Shaping a nanobody against thioredoxin

The starting design is a nanobody that sits across a largely nonpolar patch of a gammaproteobacterial thioredoxin. All structures and binding effects here are computed, not measured.

Target: MTNQVIKLNDQNFESLNKKDAKLVVRLWAEWCAPCQMMSPIYEQVADNLADENIIMGELNIDDFPSVAAKLAVRSIPTVVVFKNGKEINRSVGMMPAPELQALILKD

Starting nanobody: QLQLVESGGGLVQAGGSLRLSCTASGSANFMGWFRQGPGKEREFVASIESSNGITYYVDSVKGRFTISRDNAKNTLYLQMNSLKSEDTAVYYCAAVRYLEPGDEEHWGKGTRVTVSS

In silico complex, binder last:
Amino acid sequence: MTNQVIKLNDQNFESLNKKDAKLVVRLWAEWCAPCQMMSPIYEQVADNLADENIIMGELNIDDFPSVAAKLAVRSIPTVVVFKNGKEINRSVGMMPAPELQALILKD
Amino acid sequence: QLQLVESGGGLVQAGGSLRLSCTASGSANFMGWFRQGPGKEREFVASIESSNGITYYVDSVKGRFTISRDNAKNTLYLQMNSLKSEDTAVYYCAAVRYLEPGDEEHWGKGTRVTVSS
């Protein structure tokens, strides 16, 4: 069982966001059925991108609401893409694996 | 408003099989099954992407349950084999369309499955 998705918290979000890799953050919660349906899609994309310089993470908004607030997340699921500590892309809602992968790879 | 109607629930002995159906009033990009057992929270069971047919399962049902869809009939199926008492639950059909601001998930009313030992 391969798990390429990192569970983020308020501490490792900051440290990982300083690295020279893209950081991808999926914001989710247990009560969010679309989030649960998206989890295996997100894992598939993480596996597809395992050889890229990309960190795939997820953050539970109930466990870490301050991070969700800093990112101005108003609905879930939301995916936010960071490069060099700065947000470069985001998308709200579910999407198929190819579209999610394209969002992440876009500069 | 997308409407979802489940059917196929019932009483079955452990080791038996049931096939659940969910007819949708229109198309959806993602469809799936959730279940809620006695005294438990609702949990994800399986889902399918409409455009590519890719399926996903929770580990506890892998190899026993098969999700499928008939796009022409807008009908989602869950074939449940080798049923265990732990599979006893109300099973809910869920659907999500491509998300725009304001899109929401849609739920059926559920169909009860009881697995007797």

Numbering is sequential along each chain, with no antibody scheme. The nanobody's F30 rests against target I41, M94, M95 and P96. Its F34, F44 and S47 gather around target M37, while its V96, E105 and W107 cover target A33 and P34.

Binder Y56 lies against target P40 and I41. What does the swap Y56W do?

Prediction: The design underperforms in silico, so the start remains the incumbent, the best design so far. No reliable pose emerges; tryptophan may be too bulky here.

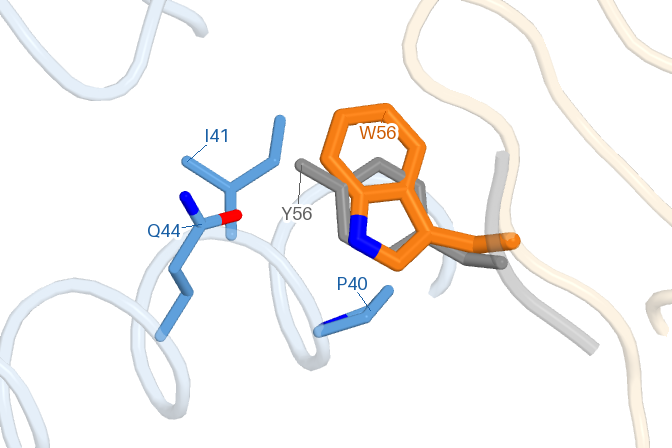
Y56W beside target P40, I41 and Q44, with the old side chain gray, the new one orange and target residues blue. Only one of the repeated predictions is pictured each time, with dashes for its possible hydrogen bonds; the text goes by what most predictions agree on, which may be fewer bonds.

Binder E105 leans on target P34. How does E105Y fare?

Prediction: Predicted binding is greatly reduced, and the nanobody cannot be placed with confidence. A rigid ring may not fit where the flexible glutamate does.

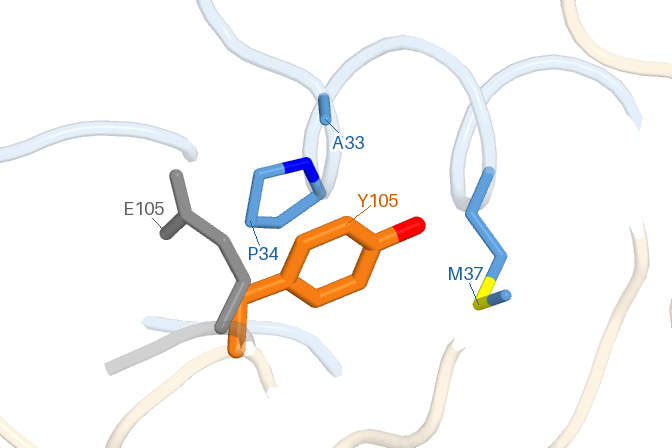
E105Y near target A33, P34 and M37.

Binder L99 touches target G93 and M94. What follows from L99K?

Prediction: Predicted binding is essentially unchanged, and the incumbent stays. K99 forms a salt bridge with target E99 and a backbone-to-backbone hydrogen bond with target M94. The pose shifts, bringing binder V96 onto target M37 and taking binder E49 off target I41, so gains and losses may cancel.

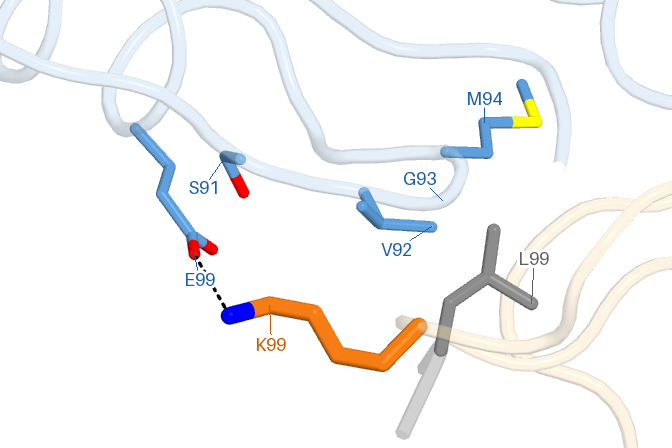
L99K with target G93, M94 and E99.

Binder Y98 only grazes target E99. What is the effect of Y98N?

Prediction: Predicted affinity increases sharply, and this design becomes the incumbent. N98 hydrogen-bonds to the backbone of target M94, suggesting that a short amide suits this loop better than a large ring. Binder E49 gains a hydrogen bond to the target's A97 backbone and binder F44 reaches target P40, although binder F34 leaves target A33.

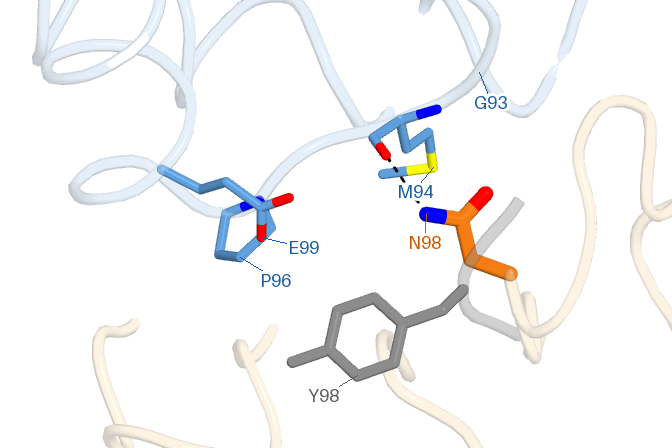
Y98N with target G93, M94, P96 and E99.

Binder S50 has no lasting contact with the target. Does S50V matter?

Prediction: Predicted binding is improved, and the swap is carried forward with Y98N. Valine makes no lasting contact either, so the contacts do not explain the gain.

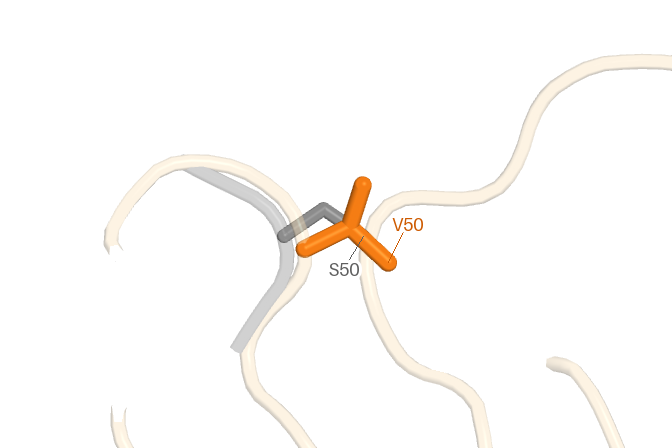
S50V, with no target residue close enough to draw.

Binder R97 also lacks a regular partner on the target. How does R97K compare?

Prediction: It underperforms the incumbent in silico. Lysine finds no partner, and binder N98 loses its hydrogen bond to target M94. Since the charge is preserved, arginine's shape or hydrogen bonding may help position the binder loop.

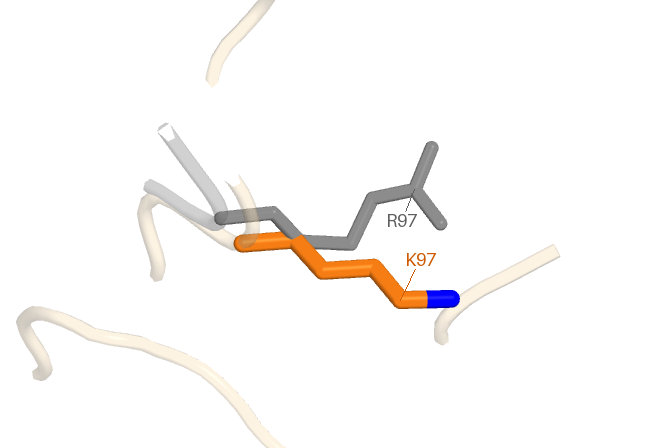
R97K, with no target residue in range.

In the incumbent, binder Y56 meets target P40, I41 and Q44. What happens with Y56L?

Prediction: Predicted affinity decreases steeply, with no dependable pose. Leucine is nonpolar but perhaps cannot replace a flat ring against this helix. Given the tryptophan result, size or the hydroxyl may count too.

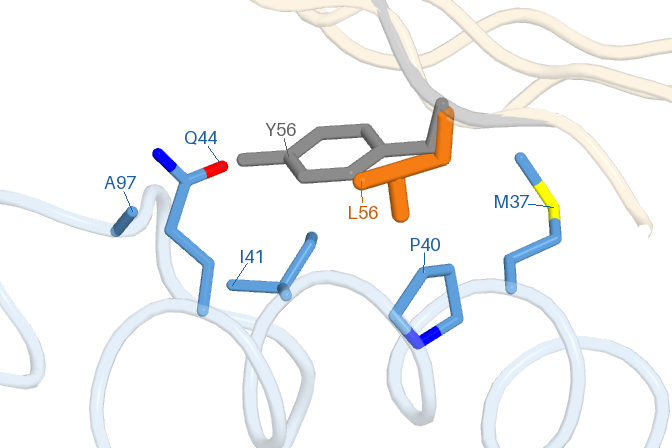
Y56L laid onto the earlier design's pose, near target P40, I41 and Q44.

Binder G32 just brushes target M37. What comes of G32Y?

Prediction: The design underperforms by a wide margin in silico, and its placement is uncertain. A ring may fill space that target M37 needs.

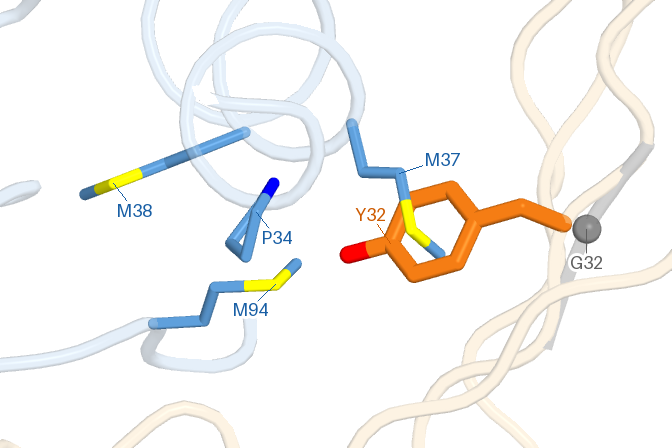
G32Y superimposed on the earlier design's pose, with target P34, M37, M38 and M94.

Binder F30 nestles among target I41, M94, M95 and P96. How does F30I perform?

Prediction: Predicted binding is much reduced. Isoleucine keeps target M94 and P96 but loses I41 and M95. Binder E49, V96 and P101 also come away from target I41, P34 and V92, respectively. The broader phenyl ring probably bridges helix and loop, helping to seat its neighbours.

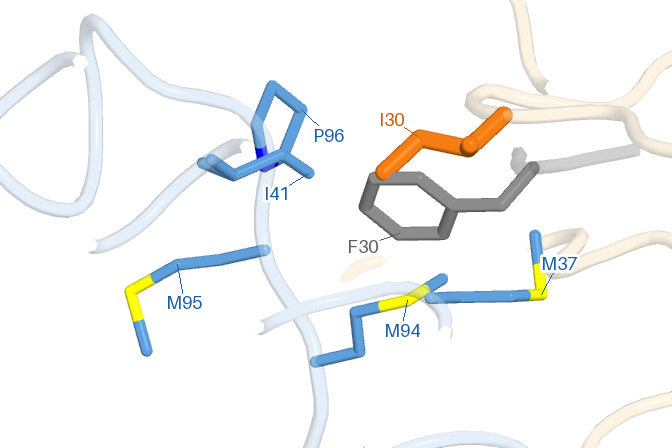
F30I among target I41, M94, M95 and P96.

Binder N52 lightly touches target P96 and P98. What does N52S bring?

Prediction: Predicted affinity decreases. The shorter serine holds no steady contact, so even that light touch may contribute.

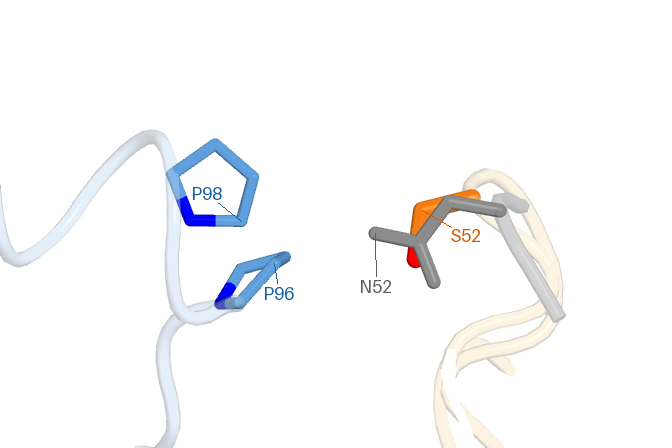
N52S beside target P96 and P98.

Binder E100 makes no persistent target contact. Where does E100P leave the design?

Prediction: It outperforms the incumbent in silico and replaces it, keeping Y98N and S50V. Proline makes no persistent contact itself, but binder V96 gains target M37, and binder D103 gains target P34 and G93. Meanwhile binder P101 leaves target V92, and binder E105 leaves target A33. Proline restricts the backbone and may favor a loop shape that fits better.

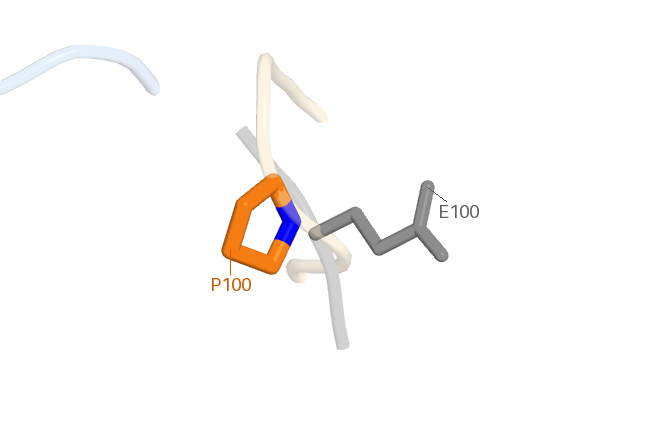
E100P, with no target residue near enough to show.

Binder G32 still skims target M37. What is the result of G32V?

Prediction: Predicted binding is strongly reduced, and no trustworthy pose is found. With valine faring like tyrosine, the site may lack room for even a modest side chain, or may need glycine's backbone freedom.

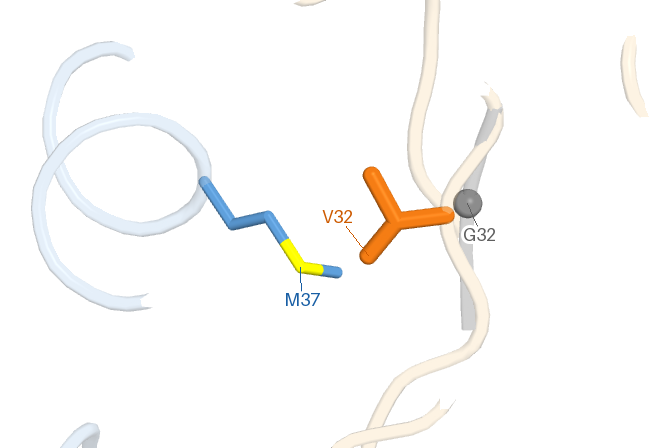
G32V laid onto the earlier design's pose, beside target M37.

Binder Y56 now rests on target P40 and I41. How does Y56M do?

Prediction: There is a large decrease in predicted affinity, and the pose is unresolved. Both nonaromatic replacements cost heavily and tryptophan also falls short, which suggests a preference for a ring of tyrosine's size.

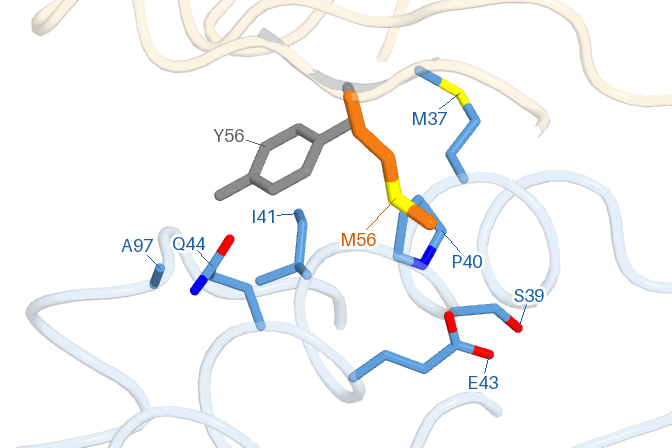
Y56M overlaid on the earlier design's pose, near target P40, I41 and Q44.

Binder P101 makes glancing contact with target S75 and V92. What does P101L do?

Prediction: Predicted binding is about the same, so proline stays. L101 makes a backbone hydrogen bond with target S75, while binder D103 loses its packing against target M94, possibly an even trade.

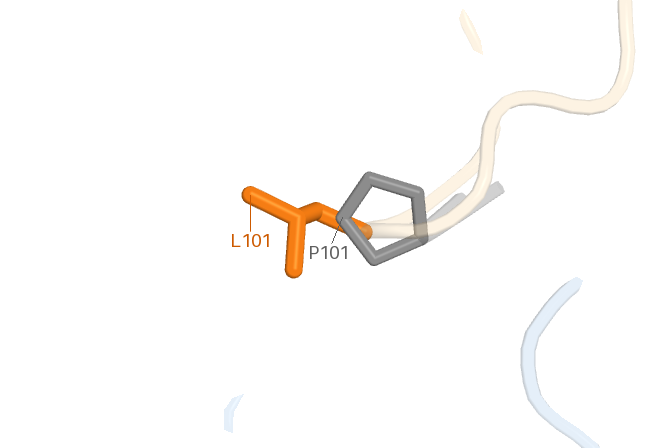
P101L, with no target residue drawn.

In the incumbent, binder N98 only brushes target V92, G93 and M94. How does N98L compare?

Prediction: The design underperforms heavily in silico. Leucine settles against target M94, but binder V96 loses target M37 and binder D103 loses target P34. Asparagine is favored over both leucine and tyrosine, perhaps because a small polar group lets the surrounding loop sit closely.

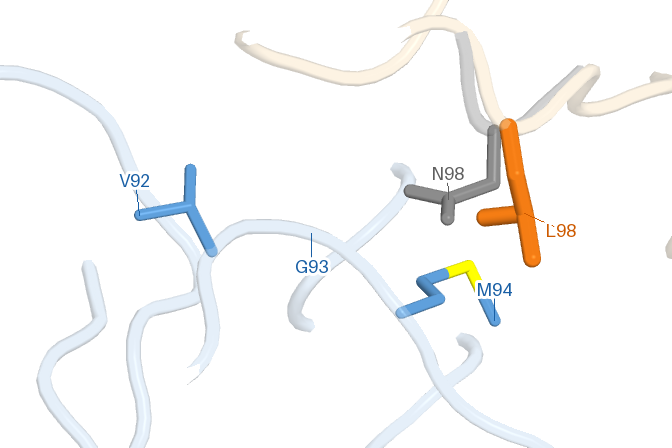
N98L with target V92, G93 and M94.

Binder E49 lies along target I41 and P96 and hydrogen-bonds to the backbone of target A97. What follows from E49L?

Prediction: Predicted affinity decreases greatly, leaving no convincing pose. Leucine offers nonpolar surface, but its side chain cannot make that hydrogen bond, a likely reason for the loss.

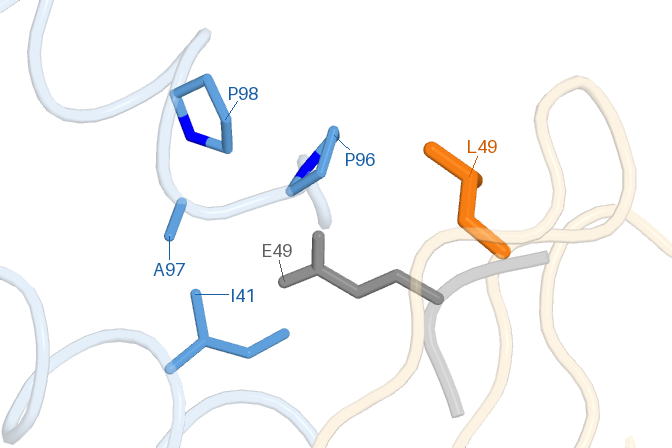
E49L near target I41, P96, A97 and P98.

The best design overall carries S50V, Y98N and E100P. It far outperforms the start in silico, and its interface is modelled with confidence.

Final nanobody: QLQLVESGGGLVQAGGSLRLSCTASGSANFMGWFRQGPGKEREFVASIEVSNGITYYVDSVKGRFTISRDNAKNTLYLQMNSLKSEDTAVYYCAAVRNLPPGDEEHWGKGTRVTVSS

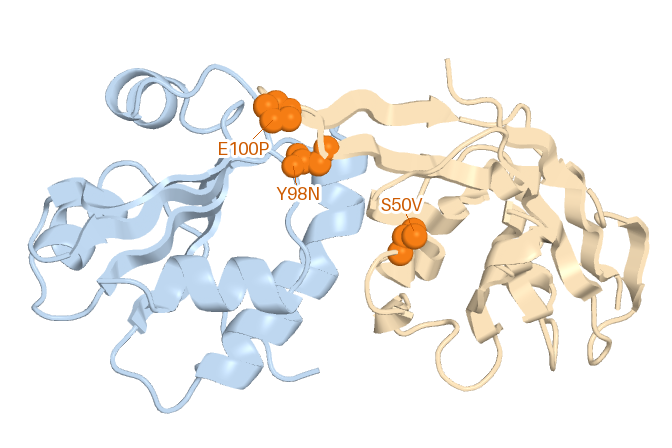
The whole final complex, target pale blue and binder pale orange, with side chains that differ from the start as orange spheres.

The predictions favor a binder that covers this target's nonpolar patch with well-fitted aromatic rings. Binder F30 spans target I41 and M94 to P96, binder Y56 covers target P40 and I41, and binder F34 and F44 flank target M37. Binder V96 adds nonpolar contact with target M37 and M94, while binder D103, E105 and W107 line target A33 and P34. Polar groups appear useful where they meet exposed backbone, as binder E49 does at target A97 and binder D103 at target M94.

Around this core, the predictions favor asparagine at binder positions 52 and 98, along with V50, R97 and P100, which seem to act indirectly. They argue against adding bulk at binder G32, trading its F30 or Y56 for nonaromatic side chains, putting leucine at 49 or 98, or placing tryptophan at 56 or tyrosine at 105. A new contact alone does not ensure better predicted binding, since others can be lost along the way.